Tuning a minibinder against an ankyrin repeat protein

The target was an ankyrin repeat domain-containing protein from Alphaproteobacteria, possibly a single domain of a larger chain. Its binding site spanned helices and loops, mixing acidic side chains with methionines, aromatic rings and an arginine.

Target sequence: MTNYPDIPMTGAVMYSDTDKVRELAAKGIGLNERAPEDQATPMINAAQTDQWPVVEILMDHGADIWAHDEFGDTFAFYILDSRILRGSDEDKARLRVIEKLKARGYPFPPPDPDTVLALEKAGKWPPKVAK

The starting design, a helical minibinder of 81 residues: SVFSKYSDPFDDAIDFVYRLTKRGFRKESVSKEKKNKKLRNKIKKELFKLFSNNKEIKISDEEFEDVLEKMFEIIKSKFEQ

Structure prediction before any mutation:
Amino acid sequence: MTNYPDIPMTGAVMYSDTDKVRELAAKGIGLNERAPEDQATPMINAAQTDQWPVVEILMDHGADIWAHDEFGDTFAFYILDSRILRGSDEDKARLRVIEKLKARGYPFPPPDPDTVLALEKAGKWPPKVAK
Amino acid sequence: SVFSKYSDPFDDAIDFVYRLTKRGFRKESVSKEKKNKKLRNKIKKELFKLFSNNKEIKISDEEFEDVLEKMFEIIKSKFEQ
């Protein structure tokens, strides 16, 4: 298994260690790390692996909601396509993240990766609504 | 092999990765090479989660890569249908 010595928040997310995520987030450590392989942030990795309580922790501590990886994937693109049990605490975290994104003016449905890349190339990502 | 011994968790992972990746592959602008890299990367992430959550499953680096390649071929064949 891959070791993450230089990206400790990414390591905590990939090993599903929510307590470590809380610890690092409280210290402001690693919120916007970029994994060398794909440039994913910890929050992108958490969303892609259906860890919505982790996404909420990172978002609440100021992780960049507009970040995308090298493919244009944002964490928000995955928020509507989850396999977790409906009504679980994990699902409730996902629903709270949706409401927090809407409150911040995040576009819904979240744009697909090609749209994000095209908008960034045009100087329009993030959108100005985030004022 | 590890893949055949633990087929149910891998079937769930295959379905999840296929569904997740399918949404991202609808645009013409994405090259086959880039689609393959994206797919392998998502499989790797799901495998890390699976083995982190199932520590009783011991896996070598070689076995990990074998599973990754098998999942990649299965999921890729679904896109080529």

Every structure and outcome here was predicted by computation, and none was measured. Each trial placed mutations in the running best binder and was judged against it. Residues belong to the binder unless assigned to the target.

Trial 1. Lysine 27 to arginine, lysine 34 to leucine and lysine 37 to leucine were strongly disfavored by the calculation. In the second helix, Lys34 and Lys37 had rested against the target's Phe71, and Lys37 had formed a salt bridge with its Glu70. Leucine cannot pair with an acid, which may have mattered, but the variant had no reliable placement from which to judge.

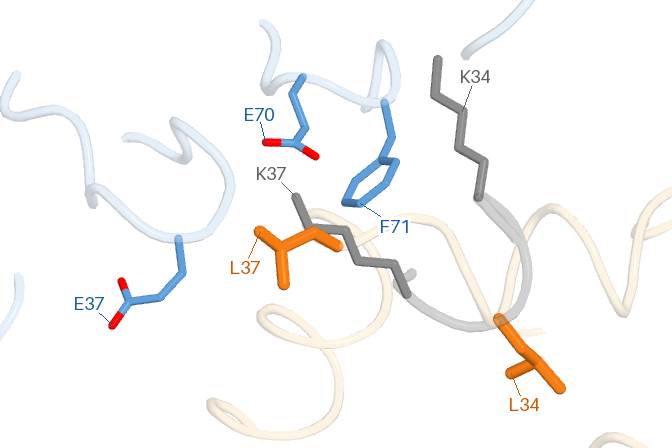
Lysines 34 and 37 to leucine, overlaid on the earlier pose, with old side chains gray, new ones orange and the target's Glu37, Glu70 and Phe71 blue. Throughout, dashed lines are the polar contacts of just the one model drawn; only those that persist from model to model count as bonds in the text.

Trial 2. Alanine 13 to arginine, glycine 24 to lysine and lysine 37 to tyrosine made binding much less likely, by the model. Again no trustworthy complex emerged. The small first-helix residues had only grazed the target's Arg83 and Phe77. Removing Lys37 was common to both trials, hinting that its charge was useful.

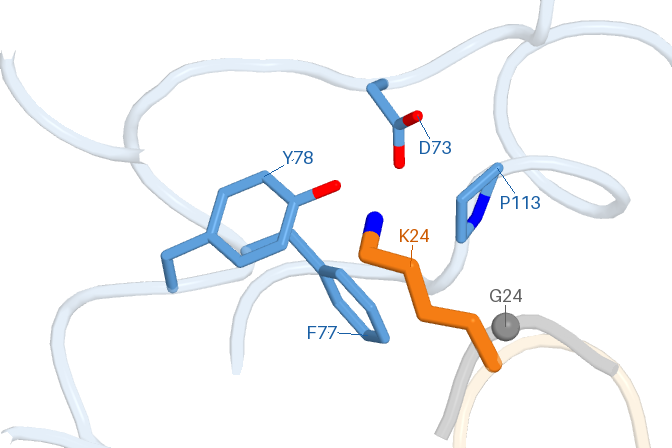
Glycine 24 to lysine, overlaid on the earlier pose near the target's Phe77, Tyr78 and Pro113.

Trial 3. Arginine 23 to methionine with lysine 42 to threonine was predicted to be harmless, and the starting design stayed. Met23, in the first helix, still lay against the target's Phe77 and Asp81, though without arginine's hydrogen bond and salt bridge. Thr42 lost the lysine's links to the target's Asp73 and Tyr78. These polar contacts seemed dispensable, or were offset by a new backbone hydrogen bond between Asp12 and the target's Arg83.

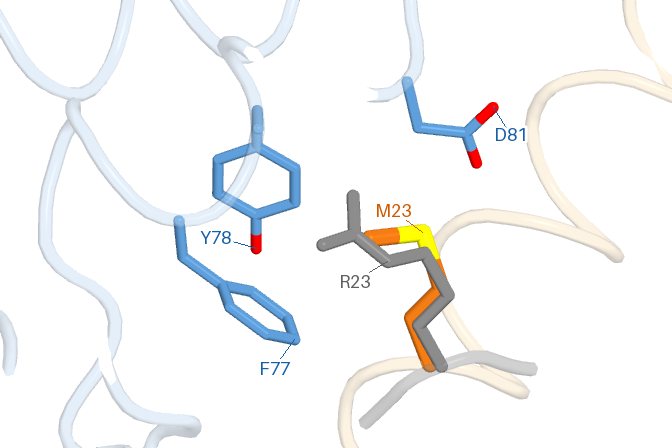
Arginine 23 to methionine beside the target's Phe77, Tyr78 and Asp81.

Trial 4. The calculation disfavored arginine 23 to lysine, asparagine 41 to alanine and lysine 45 to threonine. The binder shifted, and Lys23 paired with the target's Asp50 instead of Asp81. Asn41 and Lys45 had both gripped the target's Asp38, with Lys45 also hydrogen bonding to its Asn45 and Gln48. Their shorter replacements touched the target's Glu37 instead, suggesting that a polar anchor had come loose.

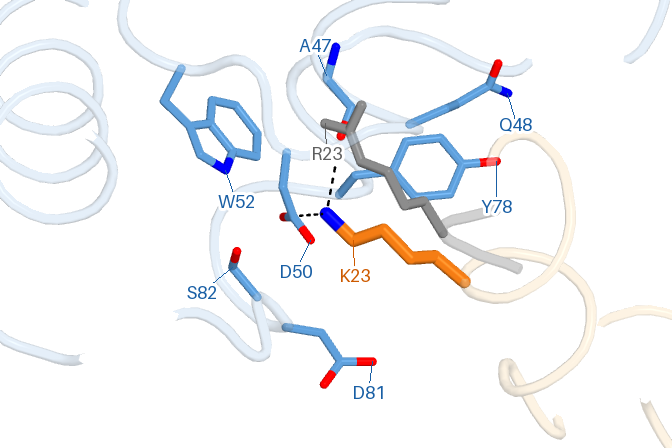
Arginine 23 to lysine near the target's Gln48, Asp50, Tyr78 and Asp81, with the old binder overlaid on the new pose.

Trial 5. Serine 52 to isoleucine and asparagine 53 to glutamine were predicted to be very helpful, and became part of the running best. Ser52, late in the second helix, had leaned on the target's Tyr15, whereas Ile52 just brushed its Met14. Gln53 only skimmed the target's Thr49. Such light contacts did not explain so large a gain. Elsewhere, Asp12 formed a salt bridge with the target's Arg83 and Leu20 settled against its Phe77, so the binder may have been better seated overall.

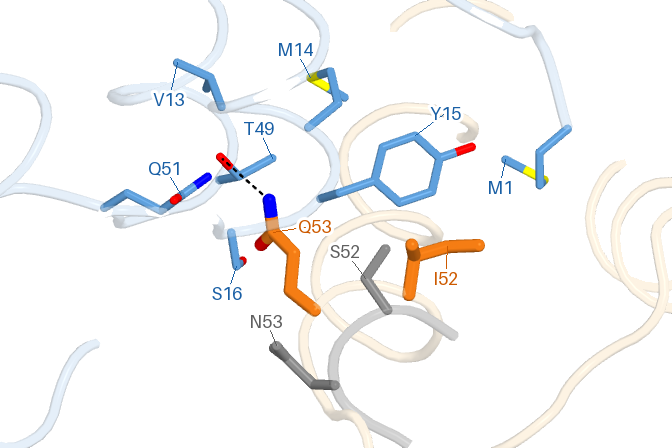
Serine 52 to isoleucine and asparagine 53 to glutamine near the target's Met14, Tyr15, Ser16 and Thr49.

Trial 6. With arginine 26 to valine, lysine 49 to phenylalanine and phenylalanine 64 to threonine, the design was far less likely to bind, by the model. Val26 gave up contacts with the target's Asp112 and Asp114, and Thr64, in the third helix, left its Met1. Phe49 still touched the target's Thr49 but could not replace the lysine's salt bridge to its Asp50. Any of these losses could have contributed.

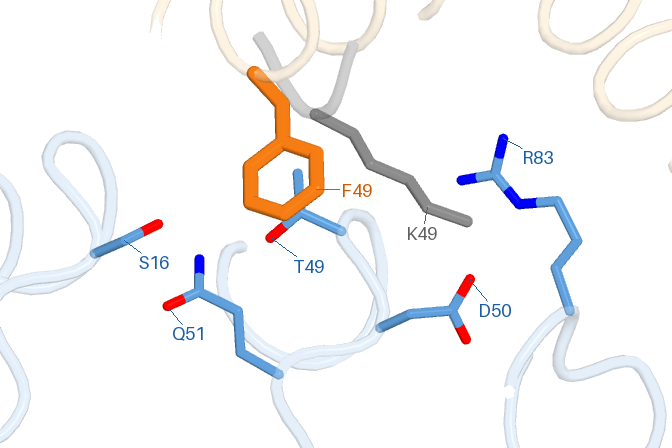
Lysine 49 to phenylalanine among the target's Thr49, Asp50, Gln51 and Arg83.

Trial 7. Phenylalanine 16 to methionine and arginine 23 to lysine were predicted to be harmful. Met16 still lay on the target's Arg83, while Lys23 kept the salt bridge to its Asp81 but came off its Phe77. Glu46 also lost its pairing with the target's Arg83. An aromatic ring may suit arginine's flat, charged tip better than methionine does, though the lysine could equally have been responsible.

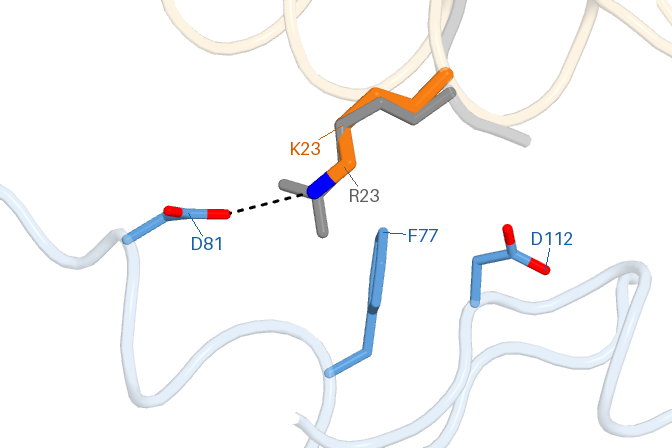
Arginine 23 to lysine near the target's Phe77, Asp81 and Asp112.

Trial 8. The calculation came down heavily against aspartate 12 to tryptophan with leucine 20 to phenylalanine. Trp12 lay against the target's Arg83 where aspartate had formed a salt bridge, and Phe20 reached its Tyr78 as well as Phe77. Glu46 again parted from the target's Arg83. Added bulk on the first helix apparently could not make up for the lost charge pairing.

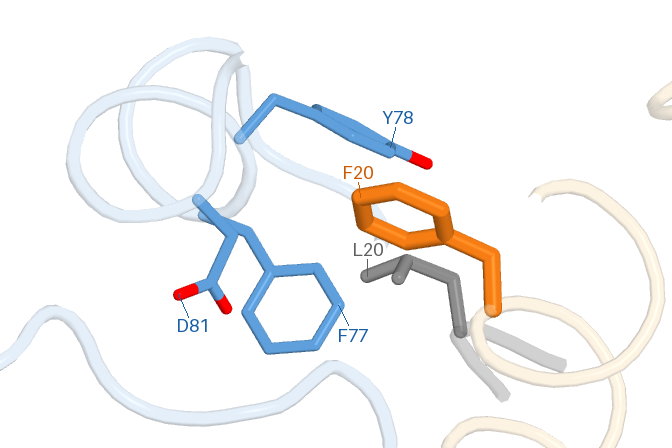
Leucine 20 to phenylalanine beside the target's Phe77, Tyr78 and Asp81.

Trial 9. Lysine 27 to arginine and glutamate 46 to aspartate were predicted to be very harmful, although both preserved charge. Lys27, in a loop, had touched the target's Asp114, and Glu46 had paired with its Arg83. Neither replacement held a lasting contact. Aspartate is one carbon shorter than glutamate and perhaps could not reach.

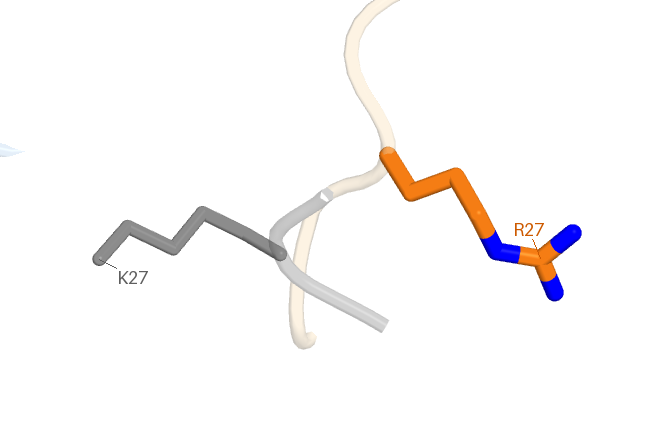
Lysine 27 to arginine, with the old binder overlaid on the new pose and no target residue near enough to draw.

Trial 10. Glycine 24 to valine with asparagine 41 to isoleucine was less likely to bind, by the model. Val24 gained contact with the target's Phe77, while Leu20 and Arg23 lost theirs. Ile41 stayed against the target's Asp38 and Phe71 but could not hydrogen bond to the acid. Together with the earlier alanine, this suggested that position 41 prefers a hydrogen bond donor.

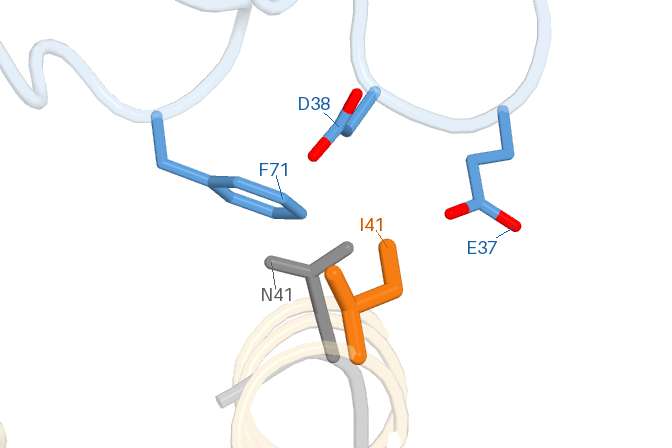
Asparagine 41 to isoleucine beside the target's Glu37, Asp38 and Phe71.

Trial 11. Lysine 45 to arginine and glutamate 46 to methionine were strongly disfavored by the calculation. Arg45 retained the links to the target's Asp38 and Gln48 and touched its Met14, but dropped the hydrogen bond to its Asn45. Uncharged Met46 abandoned the target's Arg83, as did Asp12. As in trial 9, losing Glu46 was a plausible cause, though not an isolated one.

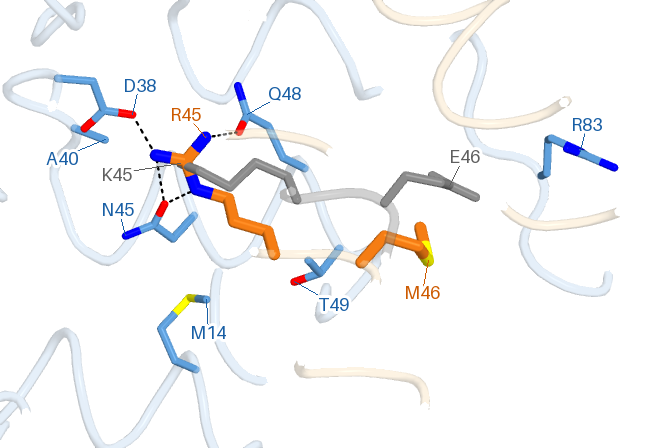
Lysine 45 to arginine and glutamate 46 to methionine near the target's Asp38, Asn45, Gln48 and Arg83.

Trial 12. Lysine 38 to histidine and lysine 49 to arginine were favored by the calculation, and both joined the running best. His38 kept the contact with the target's Phe71, reached its Pro113 and hydrogen bonded to its Asp73. Arg49 lay across the target's Thr49, Asp50 and Arg83, despite the like charge and without the lysine's salt bridge. Ile52 also settled onto the target's Ser16 and Thr49. Broader packing probably accounted for the gain.

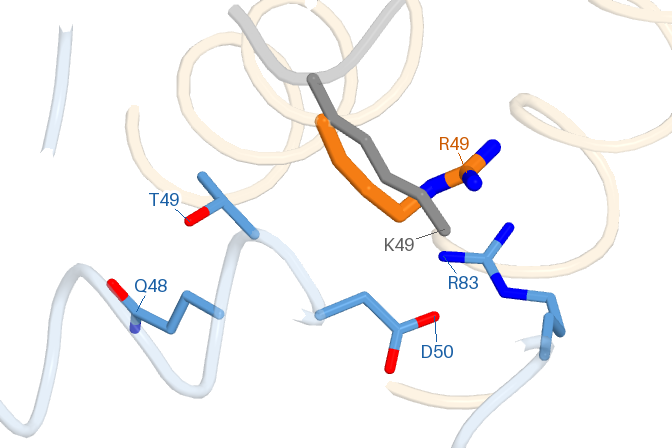
Lysine 49 to arginine among the target's Gln48, Thr49, Asp50 and Arg83.

Trial 13. Arginine 49 to glutamine, glutamine 53 to valine and aspartate 61 to glutamate left the design much less likely to bind, by the model. The pose moved, taking Gln49 toward the target's Met14 and Ser16 and Val53 onto its Tyr15. Glu61 lost the aspartate's hydrogen bond to the backbone of the target's Met1. As with the earlier phenylalanine, removing the positive charge at position 49 may have released the helix from the target's Asp50.

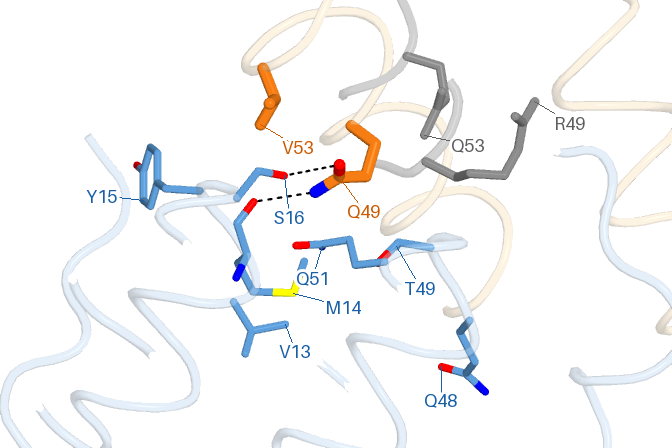
Arginine 49 to glutamine and glutamine 53 to valine near the target's Met14, Tyr15, Ser16 and Thr49.

Trial 14. Phenylalanine 16 to tyrosine and serine 29 to glutamate were predicted to be harmless, and were not adopted. Tyr16 rested on the target's Arg83 as phenylalanine had, consistent with either ring serving there. Position 29, in a loop, held no persistent contact before or after.

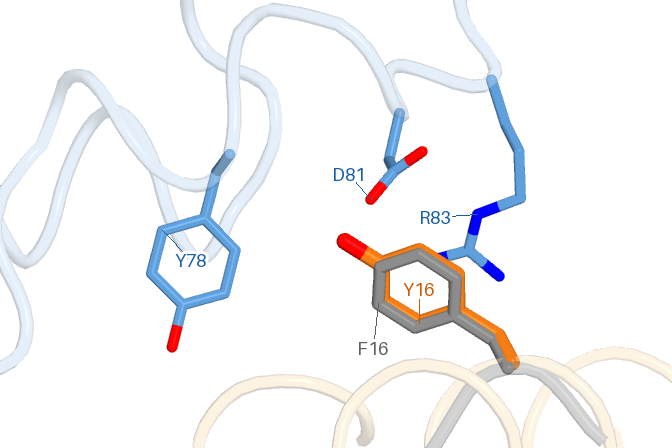
Phenylalanine 16 to tyrosine beside the target's Tyr78, Asp81 and Arg83.

Trial 15. Serine 1 to glycine with isoleucine 59 to leucine was about as likely to bind as the running best, by the model, and was left behind. Both loop positions stayed clear of the target. A backbone hydrogen bond appeared between Lys27 and the target's Asp114, without evident benefit.

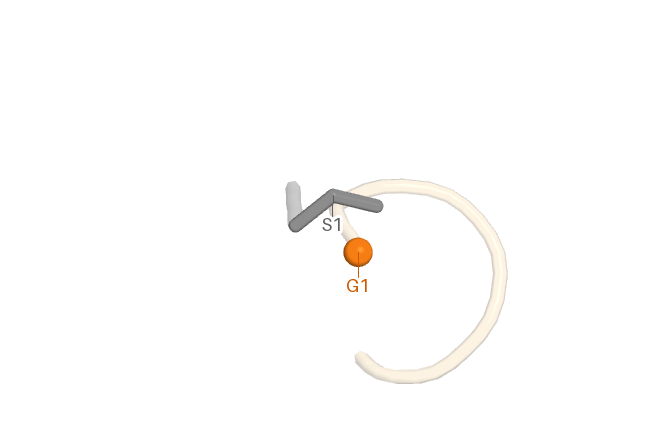
Serine 1 to glycine, with no target residue near enough to draw.

Trial 16. The calculation was indifferent to phenylalanine 16 to tyrosine, aspartate 61 to glutamate and glutamate 62 to lysine, so the running best stood. Tyr16 again lay on the target's Arg83, Glu61 merely grazed its Met1, and position 62 remained unengaged. Tolerance of Glu61 here suggested that the setback in trial 13 came mainly from position 49 or 53.

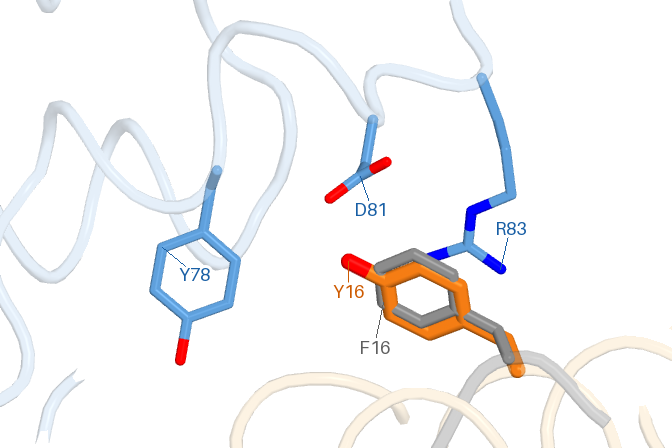
Phenylalanine 16 to tyrosine with the target's Tyr78, Asp81 and Arg83.

Trial 17. Phenylalanine 16 to tyrosine, glycine 24 to phenylalanine and glutamine 53 to leucine were predicted to be helpful, and all were kept. Tyr16 remained on the target's Arg83, and Phe24 made no lasting contact. Leu53 nestled against the target's Ile84, a hydrophobic partner that glutamine had only skimmed. Arg23 left the target's Phe77 to pair with its Asp112 and Asp114, and Lys27 also formed a salt bridge to that Asp114. Since Tyr16 had appeared in neutral variants, Leu53 or an indirect effect of Phe24 was the likelier source.

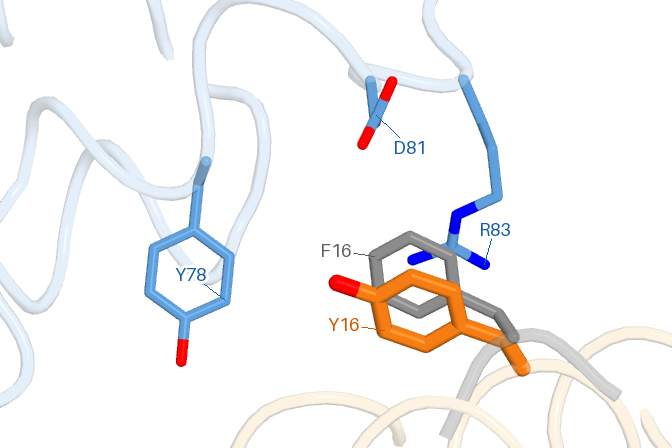
Phenylalanine 16 to tyrosine near the target's Tyr78, Asp81 and Arg83.

That design was the overall best, with a confidently modelled interface, and was far more likely to bind than the start, by the model. It differed by Tyr16, Phe24, His38, Arg49, Ile52 and Leu53.

Final sequence: SVFSKYSDPFDDAIDYVYRLTKRFFRKESVSKEKKNKHLRNKIKKELFRLFILNKEIKISDEEFEDVLEKMFEIIKSKFEQ

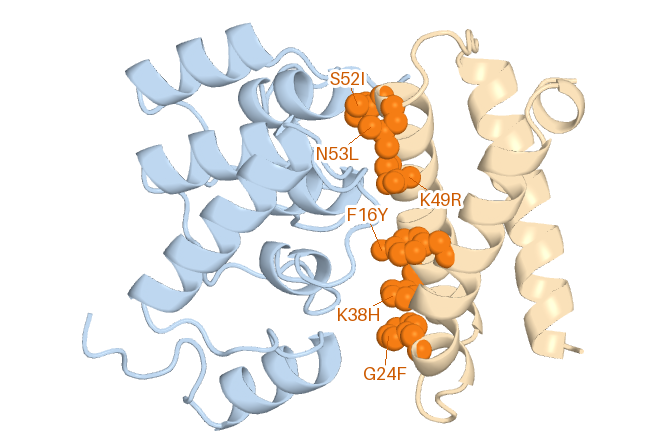
The final complex, with the target pale blue, the binder pale orange and side chains changed from the start as orange spheres.

Mutations always came in groups, so preferences at single positions remain inferences. The predictions favor a second helix that carries most of the interface and matches the target's charges: Lys37 for the target's Glu70, Asn41 and Lys45 for its Asp38, full-length Glu46 for its Arg83, and a long basic residue at 49, preferably arginine, for its Asp50. They also favor His38 against the target's Phe71, Ile52 by its Thr49 and Leu53 on its Ile84, while Phe48 and Phe64 cover its Met1.

On the first helix and following loop, the predictions favor an aromatic ring at 16 over the target's Arg83, leucine at 20 by its Tyr78, and Arg23 and Lys27 near its Asp112 and Asp114, although methionine was tolerated at 23. Positions 1, 29, 42, 59, 61 and 62 appeared forgiving. The changes to avoid, by the model, are trading the polar anchors at 37, 41, 46 and 49 for hydrophobic side chains, and assuming that equal charge means an equal fit: lysine at 23, arginine at 27 or 45, and aspartate at 46 appeared only in disfavored designs.